Client: My target is a tail assembly chaperone from Planococcaceae: MSLLLTIENKEVQGKPSFAFLKLADSKYGTFQEQTGKMVNGLANILTGIVEGDIQAAAQYWDCATAHLSKKGKPTIEQIEEALESRIEEDGDTEPLLKEIYKEISESGFFKKTVKNYWNDLELMKGFGKDEEEKAQNNLAYEQTLKKKAAIEG

The starting design is a 63-residue minibinder: MMTKEEALKLLQEIKDEAREAAKRESPGLSEESALERFATEFTYLFSKLAQFPEFREKLKEEQ

Computed backbone of the complex, before any changes:
Amino acid sequence: MSLLLTIENKEVQGKPSFAFLKLADSKYGTFQEQTGKMVNGLANILTGIVEGDIQAAAQYWDCATAHLSKKGKPTIEQIEEALESRIEEDGDTEPLLKEIYKEISESGFFKKTVKNYWNDLELMKGFGKDEEEKAQNNLAYEQTLKKKAAIEG
Amino acid sequence: MMTKEEALKLLQEIKDEAREAAKRESPGLSEESALERFATEFTYLFSKLAQFPEFREKLKEEQ
């Protein structure tokens, strides 16, 4: 069952969709010079979720409600207010971030992005110009594994 | 096709950026805390660079 958020006193259900992906790319993506297009919006949102950036939670819900564009899509301001209320109730941003990570990681629509995210980060191991830099990269990777354990929780 | 030298240059650029960001966020921290901040910033920048297939494939070749 997809995530729920109370926005303007109504329960709104987030939805993985092509509308999600289009808005994520256009609004939250990275400009790719080779194609002239905005790309990787979902990956950028996922990165923020894993790194504890609460703005990524707002980005997720903005995209997760994109399928409602003509019928009751909440504004980004309404989404932010709903998240602020939820954070006040929770006393922490972590519950929201964990919920979103779980939804992305378990959704058939998104779970390959999560898998690729972690596989790609593994590449930082052992790469560098000398042994000192390789050791720094390995330590950074070990810290990343701690974040993975924390968000999976 | 990206060369090894180009991939290493990009990696060094994001590491330098991560060091500067960590200094701004964590002046005067212990050596352990400074490493943790650097690791956070480096991972963030690395994850964005790793989204590009040419960079990923080059790193795999250099393992």

How does it sit?

Consultant: All structures and binding effects here are computed, not measured. The binder's first and third helices flank target Phe127, with the third also covering Leu123. Its second helix lies across target Leu121, Met124, Ala140 and Thr144. Binder Lys15 and Gln51 add polar links. Each variant is built on the current lead and compared with it.

Client: In the binder, Phe42 rests on target Met124, Asn137 and Ala140, and Arg56 on target Leu123. Does F42S/R56N gain or lose affinity?

Consultant: It loses predicted affinity, and no reliable pose emerges. Both substitutions remove side-chain bulk from the interface, so either could be responsible.

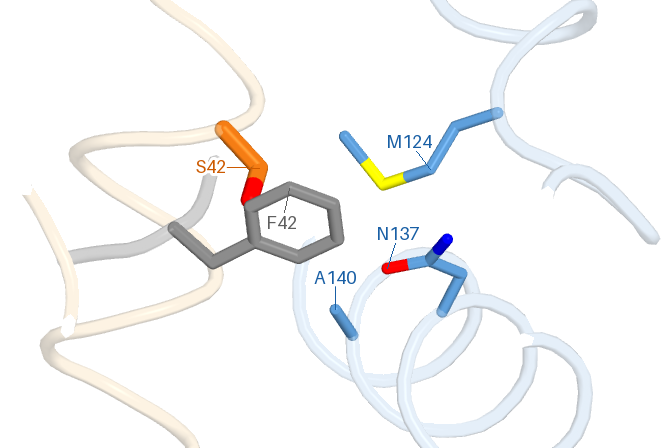
F42S beside target Met124, Asn137 and Ala140, with the old side chain gray, the new one orange and target residues blue. Each close-up shows one of several predicted models, with close polar atoms joined by dashes; the text goes by what most predictions agree on, which may be fewer bonds.

Client: Binder Leu59 lies against target Leu123 and Phe127. Tighter or looser after L59Y?

Consultant: Looser, by prediction, with the placement uncertain. A rigid aromatic ring may not fit where leucine does.

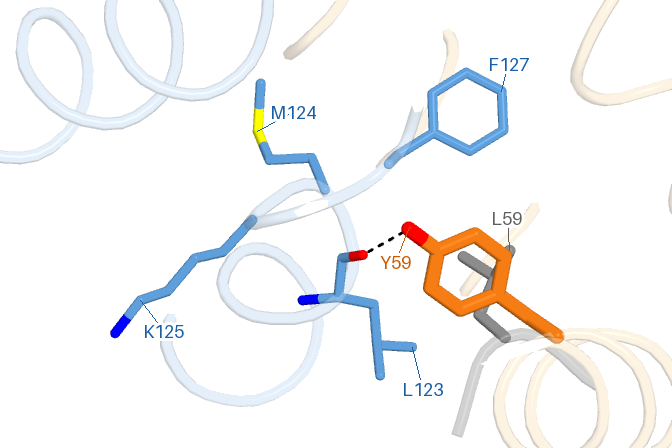
L59Y with target Leu123, Met124, Lys125 and Phe127.

Client: Back to binder Phe42, on target Met124, Asn137 and Ala140. Does F42M make a better binder?

Consultant: No, a poorer one is predicted, without a dependable pose. Methionine is hydrophobic too, so shape or flexibility may matter here.

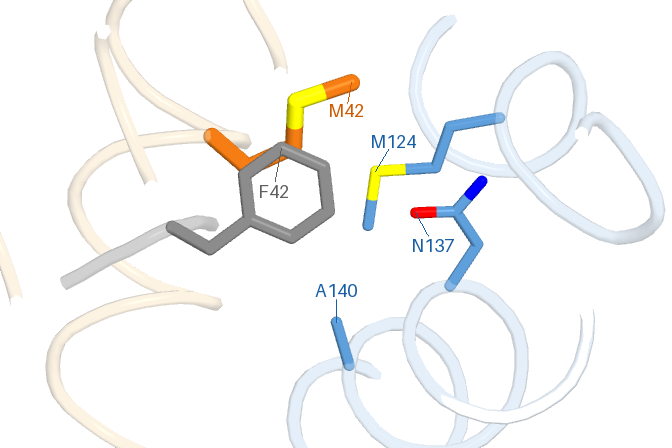
F42M with target Met124, Asn137 and Ala140.

Client: L59D replaces the leucine on target Leu123 and Phe127. Is binding better, or not?

Consultant: It is modelled as worse, and the docking is unsettled. A carboxylate would probably shed water against these nonpolar residues without finding a partner.

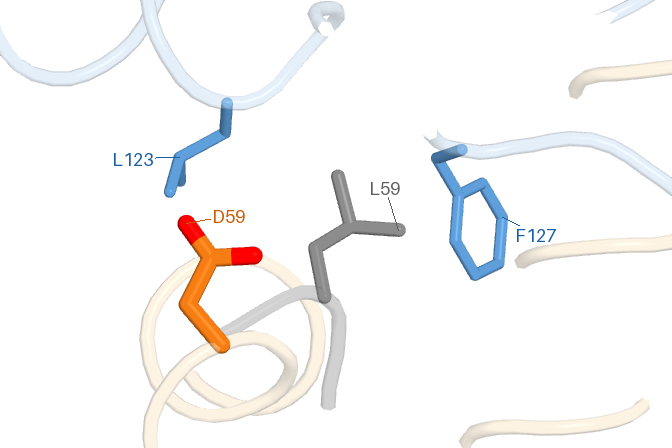
L59D, laid onto the earlier design's pose, with target Leu123 and Phe127.

Client: Binder Ser47 grazes target Thr47, Tyr117 and Leu121, while binder Lys60 leans on target Leu123. Does S47D/K60A leave binding intact?

Consultant: No, it impairs predicted binding and leaves the pose in doubt. Burying a charge or losing lysine's long chain could each hurt, and this variant cannot separate them.

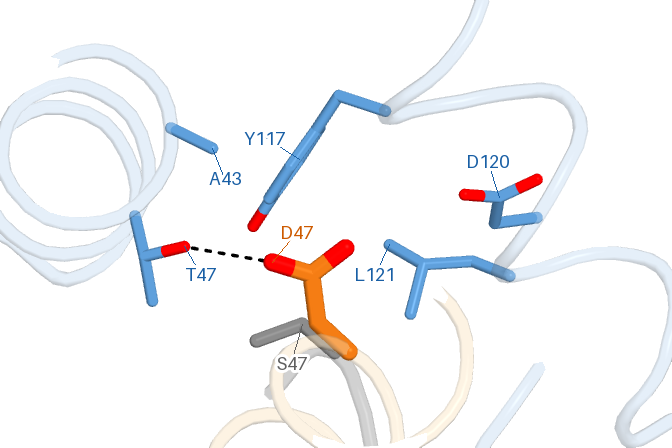
S47D with target Ala43, Thr47, Tyr117, Asp120 and Leu121.

Client: Binder Ala50 only brushes target Asp120. Is A50L beneficial, detrimental or neutral?

Consultant: Beneficial, as computed. Leu50 settles against target Asp120 and Leu121, plausibly filling space that alanine leaves empty. Binder Leu35, Phe46 and Phe52 lose contact with target Leu139, Leu121 and Gln32, respectively, yet this becomes the current lead.

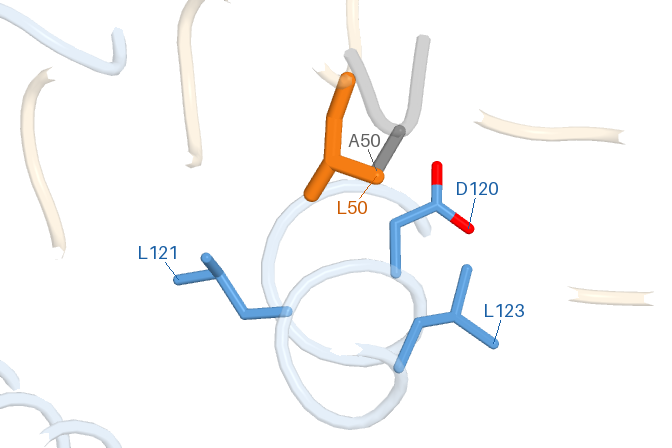
A50L with target Asp120, Leu121 and Leu123.

Client: Binder Lys4 just reaches target Phe127. Does K4W gain or lose affinity?

Consultant: It is expected to lose affinity. No trustworthy pose shows why, though tryptophan may be too bulky for this edge.

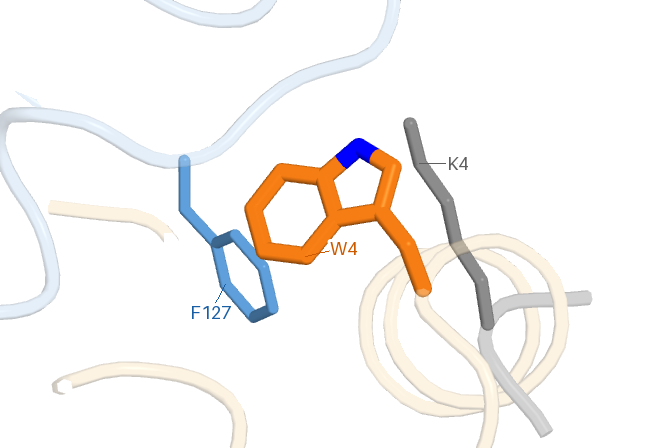
K4W with target Phe127.

Client: Binder Leu35 now has no consistent target contact. Tighter or looser after L35F?

Consultant: Much tighter, in the prediction. Phe35 reaches target Leu139 and Ala140, so the larger ring probably bridges a gap to this nonpolar surface. Binder Gln51 also gains hydrogen bonds to target Thr30 and Asn44. L35F joins the current lead.

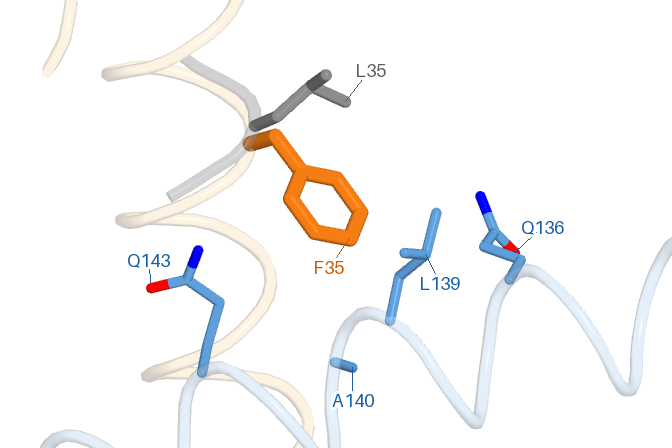
L35F with target Gln136, Leu139, Ala140 and Gln143.

Client: Binder Lys15 forms a salt bridge with target Glu133 and hydrogen bonds to Gln136 and Asn137. Is the K15I version a better binder?

Consultant: No, it is computed to be poorer. Ile15 touches target Glu133 but cannot make those polar bonds, the likely cost. Binder Gln12 picks up a hydrogen bond to that glutamate, but binder Asp16 and Arg19 approach like charges on target Glu133 and Lys129.

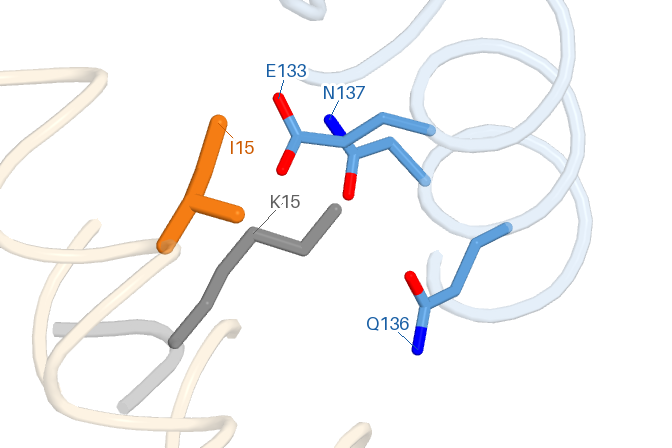
K15I with target Glu133, Gln136 and Asn137.

Client: Binder Ala7 sits against target Phe127. Is binding better after A7I, or not?

Consultant: It is predicted to be worse. Ile7 still meets that ring, but binder Lys15 loses its salt bridge to target Glu133. The extra bulk may nudge the first helix out of position.

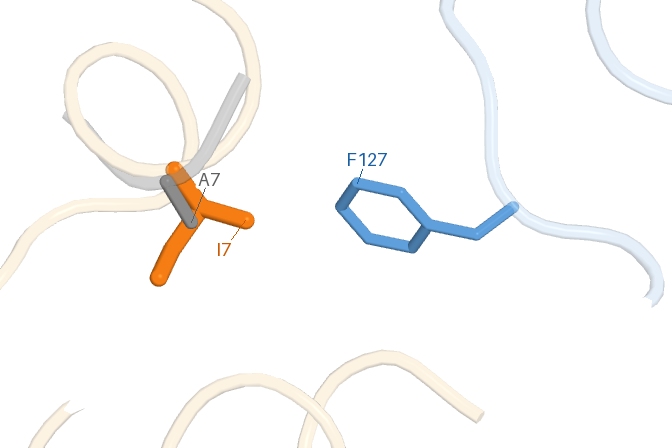
A7I with target Phe127.

Client: Binder Thr43 contacts target Leu121 and Thr144, hydrogen bonding to the latter, and binder Phe52 rests on target Thr30. Does T43I/F52D leave binding intact?

Consultant: Yes, and it improves predicted binding. Ile43 gives up the hydrogen bond but spans target Leu121, Met124, Ala140 and Thr144, a largely nonpolar patch that should suit it. Asp52 hydrogen bonds to target Gln34, and binder Gln63 to the backbone of target Leu123. Both substitutions enter the current lead, with their separate shares unknown.

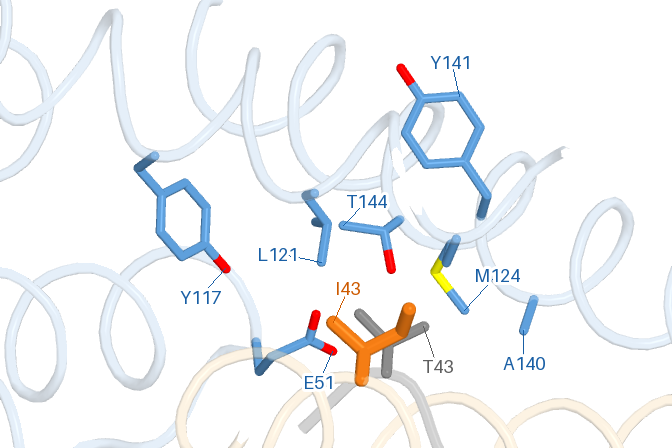
T43I with target Glu51, Tyr117, Leu121, Met124, Ala140, Tyr141 and Thr144.

Client: Binder Leu11 touches target Phe127, and binder Lys48 skims target Thr30 and Asn44. Which label fits L11F/K48H: beneficial, detrimental or neutral?

Consultant: Detrimental, by prediction. Phe11 contacts target Met124, Phe127 and Asn137, and His48 hydrogen bonds to target Thr30. However, binder Ile43 and Leu50 pull away from target Ala140 and Leu121. The new contacts may disturb the central packing, though neither substitution can be singled out.

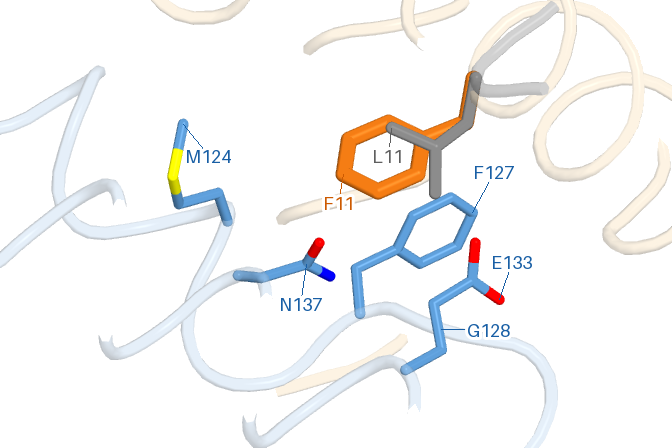
L11F with target Met124, Phe127, Gly128, Glu133 and Asn137.

Client: Binder Phe42 still lies on target Met124, Asn137 and Ala140. Does F42L gain or lose affinity?

Consultant: It gains predicted affinity and becomes the current lead. Leu42 only grazes those residues, while binder Leu11, Ile43 and Leu50 gain contacts with target Glu133, Glu51 and Leu123, respectively. Binder Phe35 and Leu50 let go of target Ala140 and Asp120. A compact, branched side chain may let the helices settle in a way methionine does not, but methionine and serine were tried in an earlier design, and the contacts give no clear explanation.

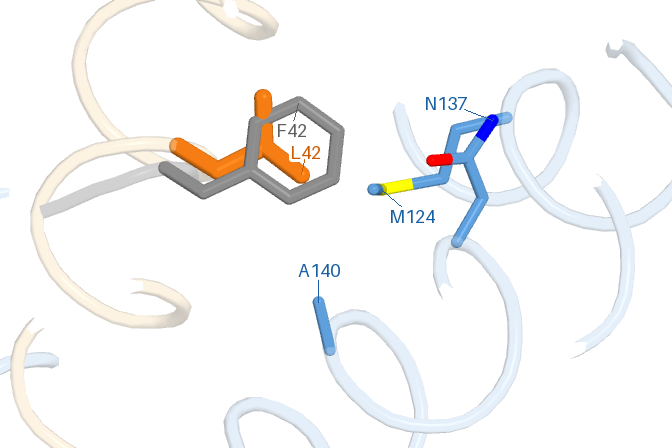
F42L with target Met124, Asn137 and Ala140.

Client: Binder Lys15 bonds to target Glu133, Gln136 and Asn137, and binder Glu36 lies along target Gln143, with a backbone hydrogen bond. Tighter or looser after K15I/E36D?

Consultant: Far looser, as modelled. Ile15 merely touches target Glu133 and Asn137, and binder Ala7 and Leu8 lose contacts along the target's Phe127 to Lys129 loop. Asp36 hydrogen bonds to target Gln143, and new salt bridges join it to target Lys147 and binder Arg19 to target Glu133, evidently without compensating. K15I alone was unfavorable earlier, but E36D may add to the loss.

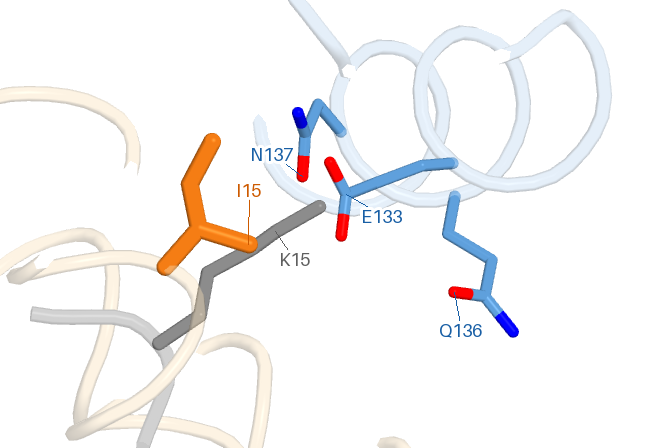
K15I with target Glu133, Gln136 and Asn137.

Client: Binder Lys48 makes only glancing contact with target Thr30 and Asn44. Does K48S give a better binder?

Consultant: No, the predictions put them on par. Ser48 hydrogen bonds to target Thr30, while binder Ser47 and Gln51 lose hydrogen bonds to target Thr47 and Asn44. Gains and losses may cancel, and the current lead keeps lysine.

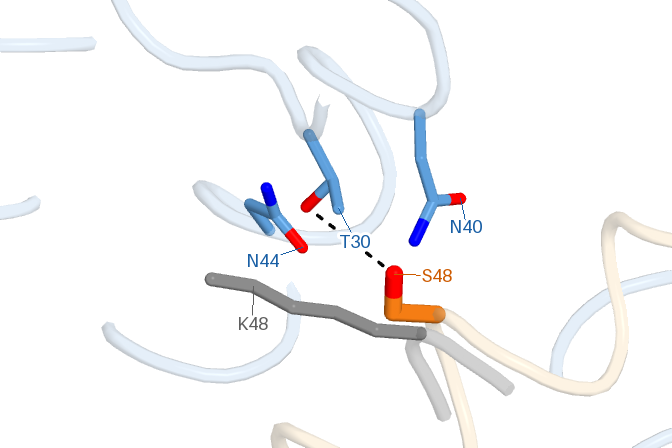
K48S with target Thr30, Asn40 and Asn44.

Client: K15I/R56K replaces the lysine bonded to target Glu133, Gln136 and Asn137, and the arginine resting on target Asp120. Is binding better, or not?

Consultant: It is expected to be worse. Lys56 forms a salt bridge with target Asp120 and touches Leu123, but Ile15 again lacks lysine's polar bonds, and first-helix contacts loosen. That resembles the other K15I variants, although R56K's own effect is unknown.

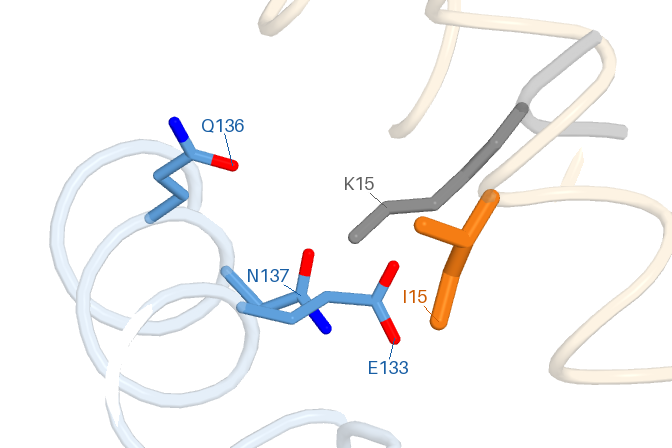
K15I with target Glu133, Gln136 and Asn137.

Client: Binder Leu59 remains against target Leu123 and Phe127. Does L59F leave binding intact?

Consultant: No, it severely impairs predicted binding, and no convincing pose is found. Taken with tyrosine and aspartate, this suggests the site needs leucine's shape as well as its nonpolar character.

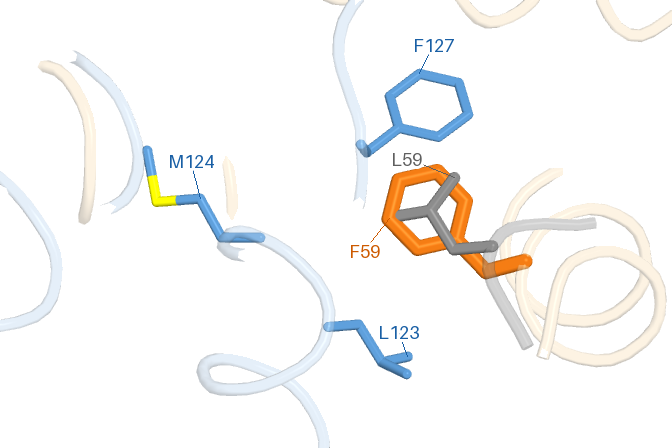
L59F with target Leu123, Met124 and Phe127.

Client: Binder Arg19 has no lasting target contact in the current lead. Is R19K beneficial, detrimental or neutral?

Consultant: Neutral, as computed. Lys19 also stays clear of the target and keeps the positive charge, which probably explains the tolerance. Binder Glu36 loses some contact with target Gln143, and the substitution is not carried forward.

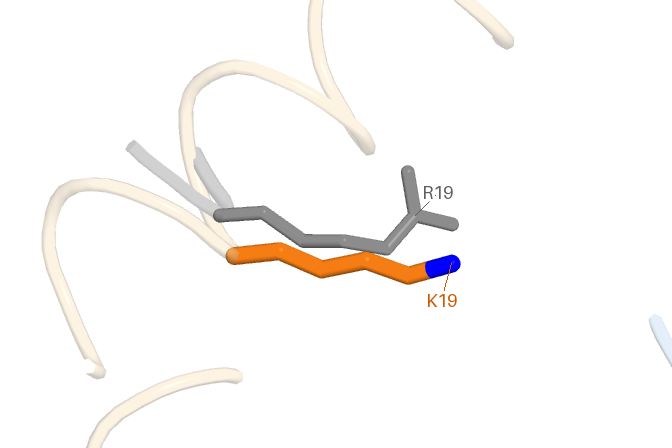
R19K, with no target residue close enough to be drawn.

Client: Binder Tyr44 covers target Thr47 and Gly48 and hydrogen bonds to Asp53. Does Y44G gain or lose affinity?

Consultant: It loses predicted affinity. Gly44 scarcely reaches target Thr47, and binder Thr40 and Ile43 no longer lie against target Glu51. Losing the ring and hydroxyl probably matters, and glycine may also weaken the helix.

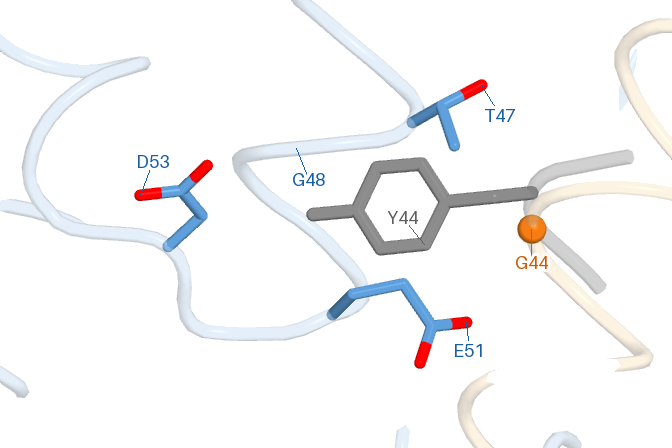
Y44G with target Thr47, Gly48, Glu51 and Asp53.

Client: Which design comes out best overall?

Consultant: The one carrying L35F/F42L/T43I/A50L/F52D, with a confidently modelled interface and far better predicted binding than the start. Its sequence is: MMTKEEALKLLQEIKDEAREAAKRESPGLSEESAFERFATELIYLFSKLLQDPEFREKLKEEQ

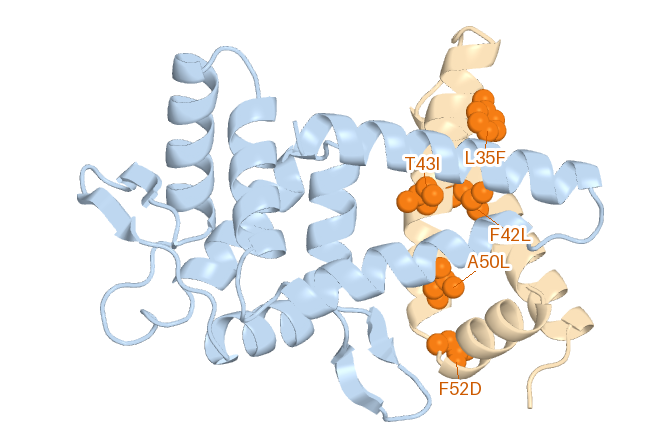
The final complex, with the target pale blue, the binder pale orange and side chains that differ from the start as orange spheres.

Client: What does this target want from a binder?

Consultant: The predictions favor well-fitted nonpolar side chains along the binder's second helix: an aromatic at 35 against target Leu139, leucine at 42, and leucine at 50 against target Leu121 and Leu123. Isoleucine at 43, over target Met124 and Ala140, is supported only together with aspartate at 52. Around target Phe127, they favor a small residue at 7 and leucine at 59.

They also favor keeping the binder's polar anchors: Lys15 for target Glu133, Gln136 and Asn137, and Tyr44, whose ring covers target Thr47 while its hydroxyl can reach Asp53. Binder positions 19 and 48 tolerate lysine and serine, respectively. The predictions argue against aromatics or aspartate at 59, methionine at 42, isoleucine at 15, glycine at 44 and added bulk at 4 or 7.